Student: The target is a DUF2795 domain-containing protein from Actinoplanes: MNFGDMSFHGGIQNFGGQNTNTQNNYAAPGDQVRGLLTAIRDEHPDPSYADREIAAIRGEIADGTPEARGHVQSRLRQLAASAGSTRTVVEAAAAIGAIVAGHWPL

The starting nanobody is: QVQLQESGGGLVQAGGSLRLSCKASGIPVYAFSMTWYRQAPGKERELVALINLLGKTETVDSVKGRFTISRDNVQNTVYLEMNNLKPEDTAVYYCNAYRRRRGIDYWGQGTQVTVSS

The two are predicted to dock like this:
């Protein structure tokens, strides 16, 4: 699998100052991360563990500091490492990692 | 309330091209492994092309180099570009979104592609 081939369309369309409440059809980076976290929750072989890690990731995203970014990356690695043979979890974790690397804070 | 809606099928001469679309509502296409399948009369449904959550694509050998799957996350749509079409490509083409552990298996209604010789 080649992570450099990832397709990402979450273009920044938050124009007109912080008017984010009128553009809810568009695939912003935060929306993509939320959808990908749901994919992890749905497919992780340990649902209770995944729920706790996802809640922690959401908290780190809300914190938004450089340290929180590192914590998100570490938790994603742990989610992927615990995924067994579930490719969806590994793919989603990698996709989130790439988004967070390029778009922080979210 | 999840819907996958295929379009773009039709009748085309051999050697021609079509672009199929699968518009999704109720799910974000980037968070699923999205697959095109096809089913010819009297045959089992077969995988044609897949795009995974990383945007990596796979195609079956019989269509490699002729068909391209792609995804537009803003339009929430998956495409199948079909070039150099052959009569053996005649089939109903289906879009699929799948999650194994949750038993999620969404299908569209299909779009007919007919390639005349």
């Amino acid at each position: 699998m080649n992570f450099g081939d990832m397709s990402f369309h979450g273009g920044i369309q938050n124009f007109g100052g912080q008017n984010t409440n009128t553009q809810n059809n568009y695939a912003a980076p935060g929306d993509q991360v939320r959808g990908l976290l749901t994919a992890i929750r749905d497919e992780h072989p340990d649902p209770s563990y995944a729920d706790r890690e996802i809640a922690a990731i959401r908290g780190e995203i809300a914190d938004g500091t450089p340290e929180a970014r590192g914590h998100v990356q570490s938790r994603l690695r742990q989610l992927a490492a615990s995924a067994g043979s579930t490719r969806t979890v590994v793919e989603a974790a990698a996709a989130i990692g790439a988004i967070v690397a390029g778009h922080w804070p979210l | 309330q999840v819907q996958l809606q295929e379009s773009g099928g039709g009748l085309v001469q051999a050697g021609g091209s079509l672009r199929l679309s699968c518009k999704a509502s109720g799910i974000p296409v980037y968070a699923f492994s999205m697959t095109w399948y096809r089913q010819a009369p009297g045959k089992e449904r077969e995988l044609v092309a897949l795009i995974n959550l990383l945007g990596k694509t796979e195609t079956v050998d019989s269509v490699k180099g002729r068909f391209t799957i792609s995804r537009d996350n803003v339009q929430n749509t998956v495409y199948l570009e079909m070039n150099n079409l052959k009569p053996e490509d005649t089939a109903v083409y289906y879009c699929n979104a799948y999650r194994r552990r949750r038993g999620i298996d969404y299908w569209g209604q299909g779009t007919q592609v007919t390639v005349s010789s």

How does it sit?

Tutor: All structures and binding changes here are computed, not measured. Numbering runs sequentially along each chain, without an antibody scheme. In the binder's CDR1 loop, Tyr30 meets target Asp31, Gln32 and Leu36. CDR2 gathers around target Glu91, while the arginines of CDR3 face acidic target Asp42 and Glu43.

Student: Binder Asn52 hydrogen-bonds to target Glu91, and Leu54 lies against target Glu91, Ala94 and Ala95. Does N52G with L54A make it stick better?

Tutor: No, predicted binding is far worse, with no reliable pose. Trimming both side chains may remove too much support in this setting.

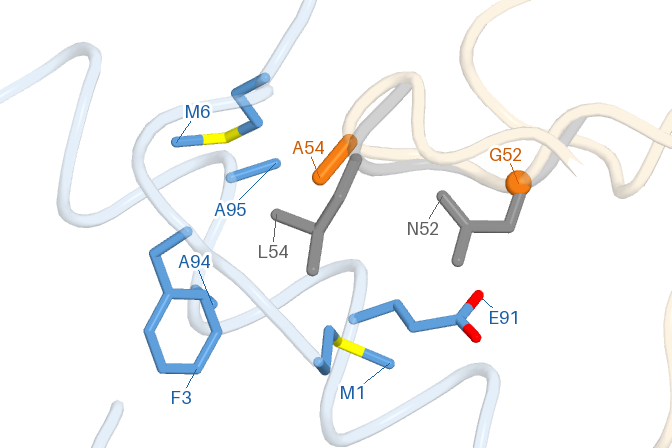
N52G and L54A near target Glu91, Ala94 and Ala95, with old side chains gray, new ones orange and target residues blue. These views use one predicted model apiece and draw its polar contacts as dashes; the text goes by what most predictions agree on, which may be fewer bonds.

Student: How would you classify N52I with L54V, at those same contacts?

Tutor: Strongly affinity-reducing in the prediction. The placement is uncertain, but isoleucine cannot supply asparagine's side-chain hydrogen bond, which may contribute.

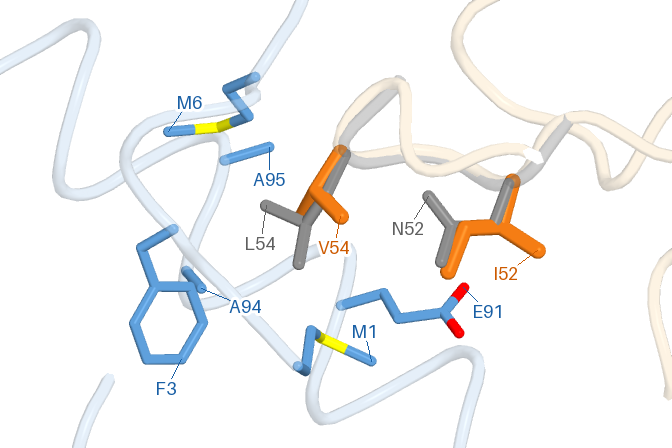
N52I and L54V near target Glu91, Ala94 and Ala95.

Student: Binder Lys56 has no steady contact, and Arg100's backbone hydrogen-bonds to target Glu43. What is your verdict on K56N with R100P?

Tutor: Favourable; predicted binding rises, making this the best design so far. The pose shifts, with Asn56 grazing target Ser7 and Pro100 grazing target Glu43. Binder Val74 gains target Asn25 and Tyr26, and Arg101 hydrogen-bonds to target Pro45's backbone. Proline may stiffen the loop, though neither substitution is isolated.

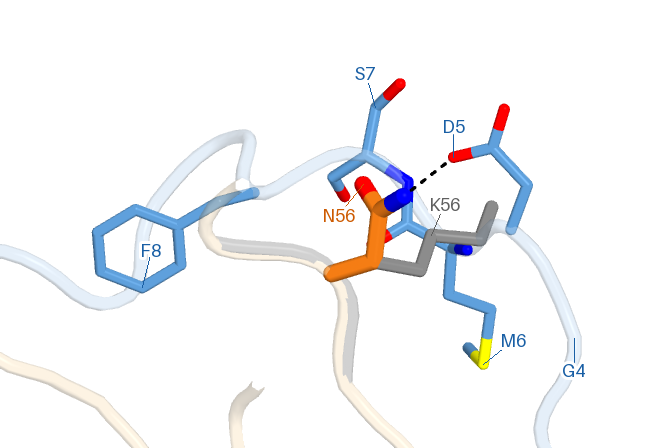
K56N near target Met6, Ser7 and Phe8.

Student: On that design, Ile51 has no steady contact, while Leu53 nestles against target Leu36, Thr88, Glu91 and Ala92. Does I51Q with L53I disrupt association?

Tutor: Yes, modelled association weakens. Ile53 keeps only target Glu91 and Ala92, suggesting that branching nearer the backbone fits less well, although Gln51 may also matter.

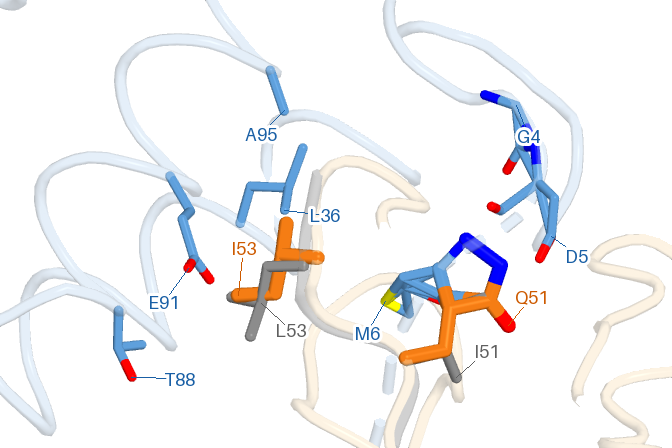
I51Q and L53I with target Leu36, Thr88 and Glu91.

Student: Asn52 now rests against target Glu91. Does I51Y with N52Y retain, exceed or fall short of the best design so far?

Tutor: Its predicted binding falls short. Tyr51 finds no steady partner, Tyr52 meets target Arg87, and binder residues 53 and 54 gain backbone hydrogen bonds to target Glu91. However, Leu54 and Val74 lose contacts, perhaps because the added bulk shifts the binder.

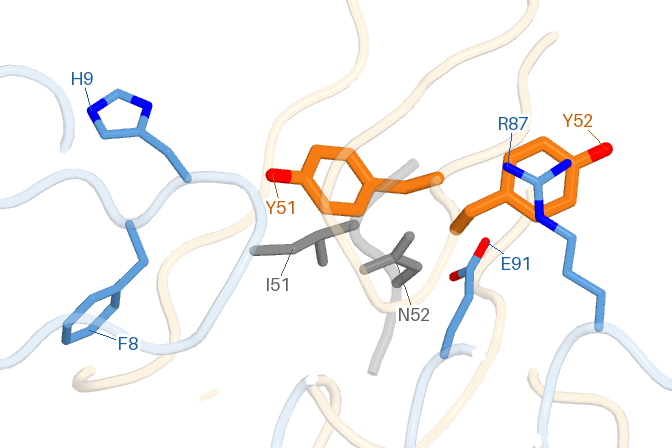
I51Y and N52Y with target Arg87 and Glu91.

Student: How does N52K with L53V fare, changing two residues that touch target Glu91?

Tutor: Far worse, computationally, with no dependable pose. Lysine might seem suited to glutamate, but any attraction may be outweighed by poor fit or valine's shorter reach.

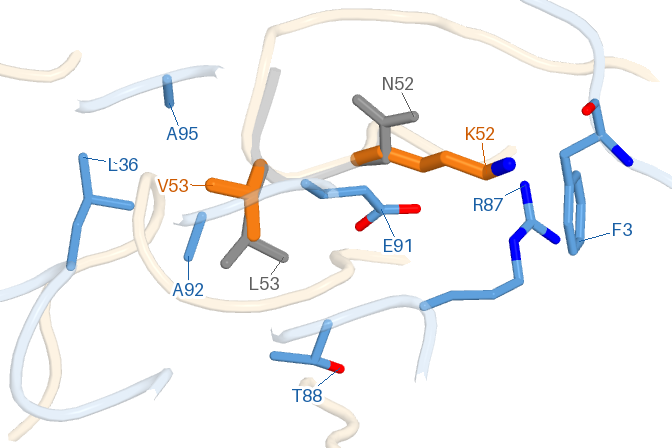
N52K and L53V near target Leu36, Thr88 and Glu91.

Student: Binder Arg99 and Arg102 both form salt bridges with target Asp42 and contact Glu43. Does R99D with R102K improve binding?

Tutor: No, predicted binding drops sharply, and the pose is unresolved. Lysine keeps its position positive, but Asp99 probably puts negative charge against an acidic patch.

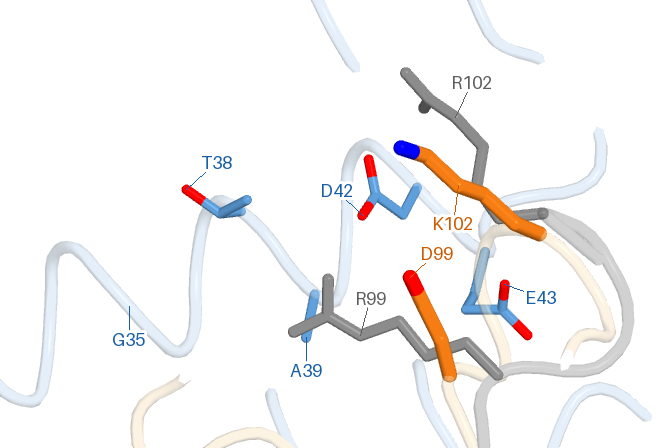
R99D and R102K near target Asp42 and Glu43.

Student: Arg99 also touches target Ala39, while Arg101 lies along target Glu43, His44 and Pro45, making hydrogen bonds. How would you classify R99H with R101I?

Tutor: As strongly reducing predicted affinity, without a trustworthy pose. Histidine is mostly uncharged and isoleucine nonpolar, so the salt bridge and side-chain hydrogen bonds probably suffer.

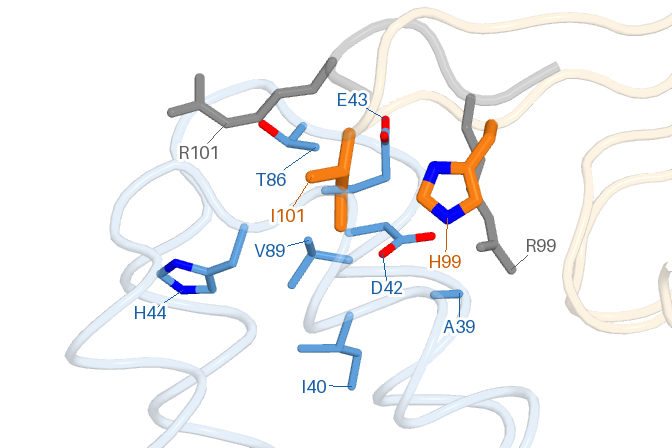
R99H and R101I near target Asp42, Glu43 and His44.

Student: Pro100 only brushes target Glu43. What is the verdict on P100A with R101H?

Tutor: Very unfavourable for computed binding. Ala100 still brushes target Glu43, and His101 hydrogen-bonds to it and touches target Thr86, but loses arginine's contacts with target His44 and Pro45. Binder Arg102 loses its backbone hydrogen bond too. Shorter reach, lost charge or a looser loop could be responsible.

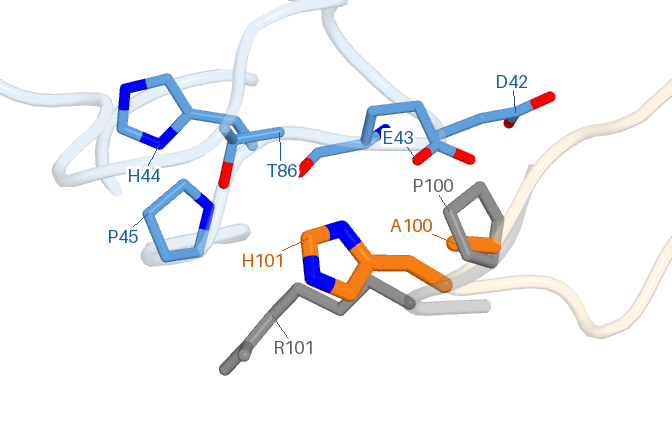
P100A and R101H near target Glu43, Pro45 and Thr86.

Student: Does R99K with R101Y, at that same acidic patch, disrupt association?

Tutor: Yes, severely in the model, leaving no clear pose. Keeping a positive charge at binder position 99 is insufficient here; arginine's broad hydrogen-bonding tip may matter at either site.

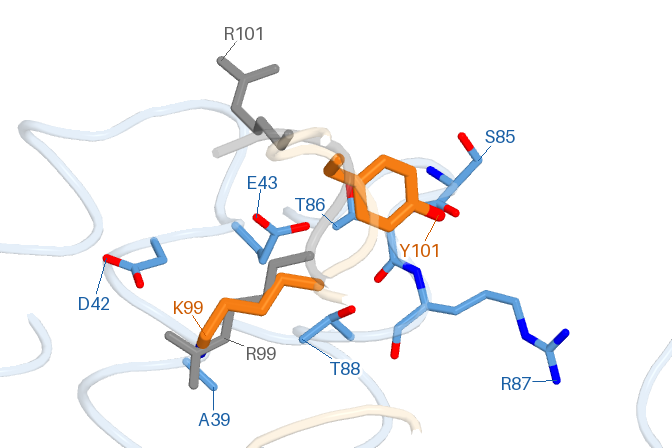
R99K and R101Y near target Asp42, Glu43 and Thr86.

Student: Leu54 still touches target Glu91, Ala94 and Ala95, and Arg102 pairs with target Asp42. Does L54A with R102S match the best design so far?

Tutor: It exceeds it in predicted binding, and both substitutions carry forward. Ala54 touches only target Glu91. Ser102 trades the salt bridge for hydrogen bonds to target Asp42's backbone and to Glu43. As the pose shifts, target Tyr26 leaves binder Val74 and meets Pro28 and Tyr30. Smaller side chains may permit this reseating. L54A also appeared in the first trial, so its company seems to matter.

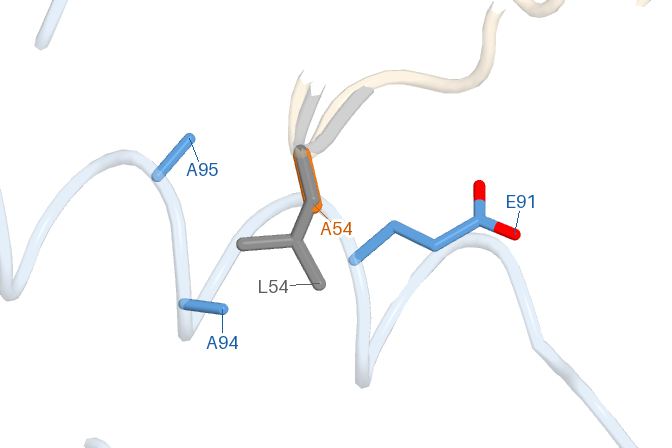
L54A near target Glu91, Ala94 and Ala95.

Student: Here Asn52 hydrogen-bonds to target Glu91, and binder Ile104 has no steady contact. How would you classify N52G with I104L?

Tutor: Roughly neutral for predicted affinity. The binder sits differently, with Gly52 just skimming target Glu91, so that hydrogen bond appears dispensable in this design.

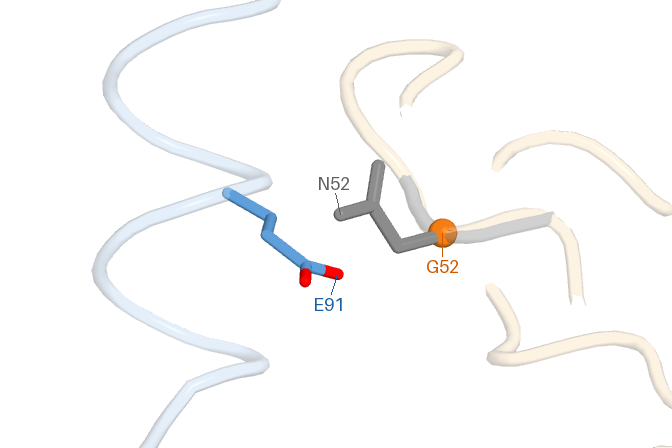
N52G beside target Glu91.

Student: And your verdict on N52P with R99Y, replacing the partners of target Glu91 and Asp42?

Tutor: Unfavourable; predicted binding falls steeply, with no credible placement. Proline may distort CDR2, and tyrosine cannot keep the salt bridge.

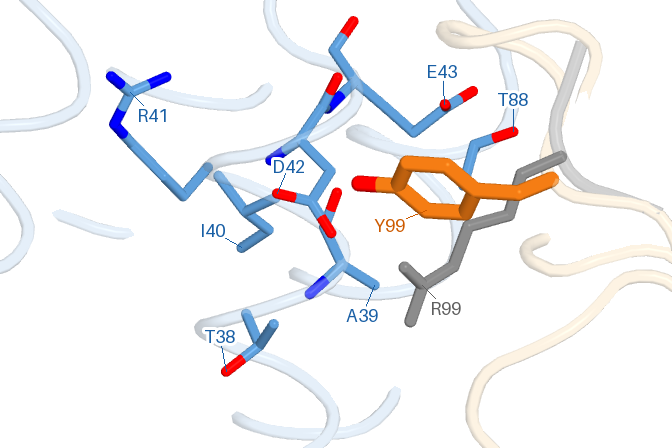
R99Y near target Ala39, Asp42 and Glu43.

Student: Leu53 now touches target Thr88, Glu91 and Ala92, while Ser102 bonds to target Asp42 and Glu43. Does L53R with S102R disrupt association?

Tutor: Yes, heavily, by prediction, and no pose is convincing. Earlier designs accommodated Arg102, so suspicion falls on a long, charged side chain in leucine's place, though this trial cannot separate them.

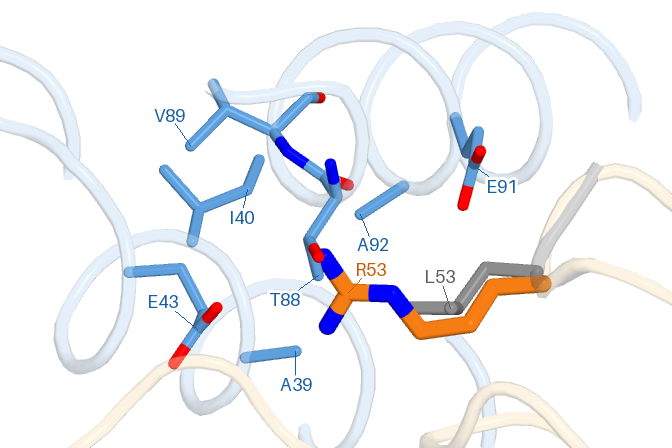
L53R near target Thr88, Glu91 and Ala92.

Student: Binder Ile27 grazes target Tyr26, and Arg101 rests against target Glu43 and Pro45. Does I27M with R101W retain binding?

Tutor: It falls far short in the prediction, without a reliable pose. Tryptophan may suit the acidic patch poorly, consistent with the other replacements of Arg101, all likewise paired.

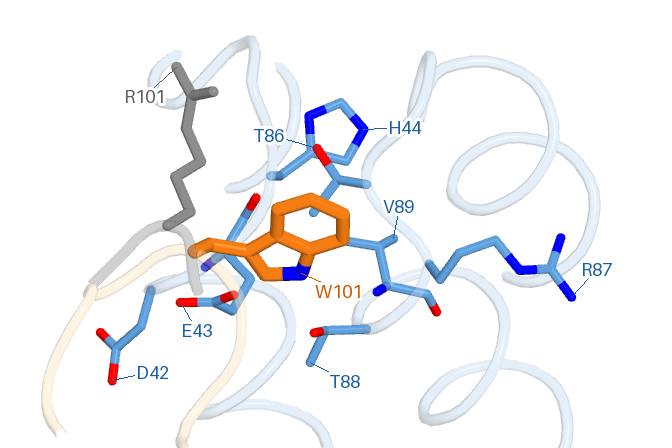
R101W near target Glu43, His44 and Thr86.

Student: Binder Tyr30 hydrogen-bonds to the backbones of target Tyr26 and Asp31, and lies against target Tyr26, Gln32 and Leu36. How does Y30F fare alongside N52G?

Tutor: About equally in predicted binding. Phe30 loses those bonds but keeps the packing and adds target Gly35. Gly52 hardly reaches target Glu91, which now hydrogen-bonds to binder Asn56 and Leu53's backbone, possibly compensating.

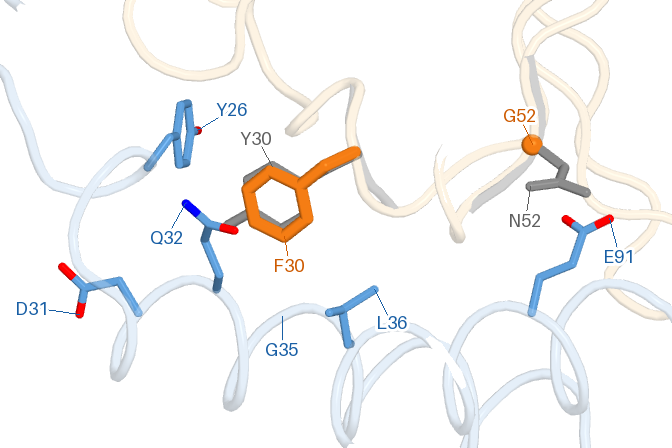
Y30F and N52G with target Tyr26, Gln32, Leu36 and Glu91.

Student: Returning to Leu53's packing and Ser102's hydrogen bonds, does L53Q with S102A help it stick?

Tutor: No, expected binding is far worse, and the placement is unclear. Glutamine makes a hydrophobic contact polar, while alanine removes serine's hydroxyl; either could hurt.

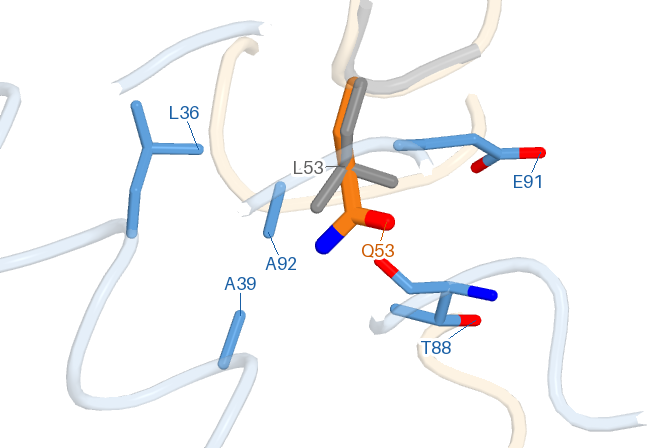
L53Q near target Thr88, Glu91 and Ala92.

Student: Binder Ala31 lightly touches target Gly35, Leu36 and Ala39. How would you classify A31F with L53W?

Tutor: Strongly affinity-reducing, as modelled. No dependable pose shows why, but two large rings may crowd the target's helices.

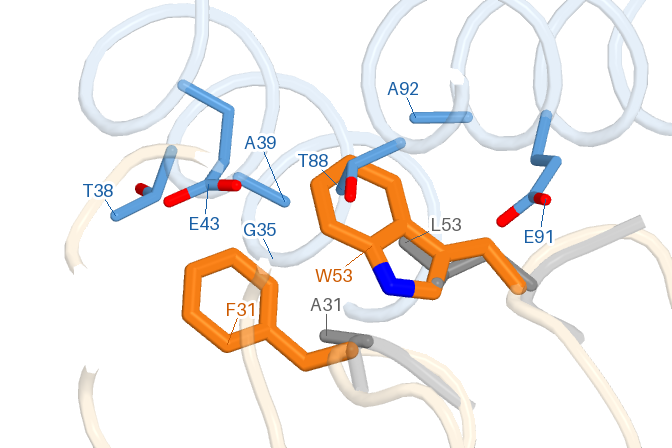
A31F and L53W near target Gly35, Ala39, Thr88 and Ala92.

Student: Which design comes out best overall?

Tutor: The one carrying L54A, K56N, R100P and R102S, which has a confidently modelled interface and is predicted to bind far better than the start: QVQLQESGGGLVQAGGSLRLSCKASGIPVYAFSMTWYRQAPGKERELVALINLAGNTETVDSVKGRFTISRDNVQNTVYLEMNNLKPEDTAVYYCNAYRPRSGIDYWGQGTQVTVSS

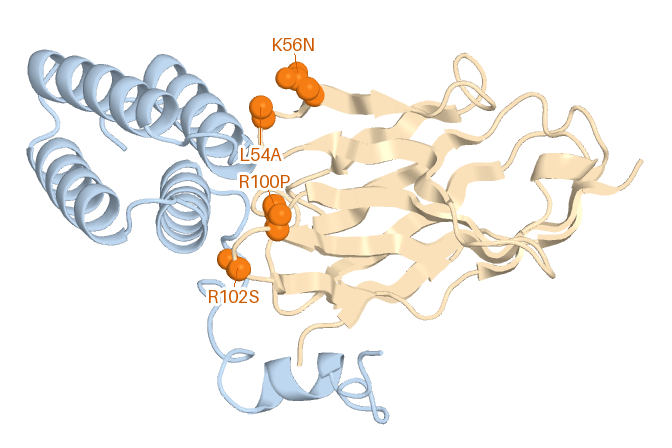
The final complex, with the target pale blue, the binder pale orange and changed side chains as orange spheres.

Student: So what does this target want from a binder?

Tutor: The predictions favour arginines at binder positions 99 and 101, facing target Asp42, Glu43 and Pro45, with Pro100 between them and a small hydrogen-bonding serine at 102. They favour Leu53 against target Thr88, Glu91 and Ala92, and an aromatic ring at binder position 30 against target Tyr26, Gln32 and Leu36. Ala54 and Asn56 suit this arrangement, in which binder position 52 accepts asparagine or glycine.

They discourage replacing those arginines or Leu53, bringing negative charge to the acidic patch, or adding bulk at binder positions 31 and 52. Since substitutions came in pairs, each single-position preference remains an inference.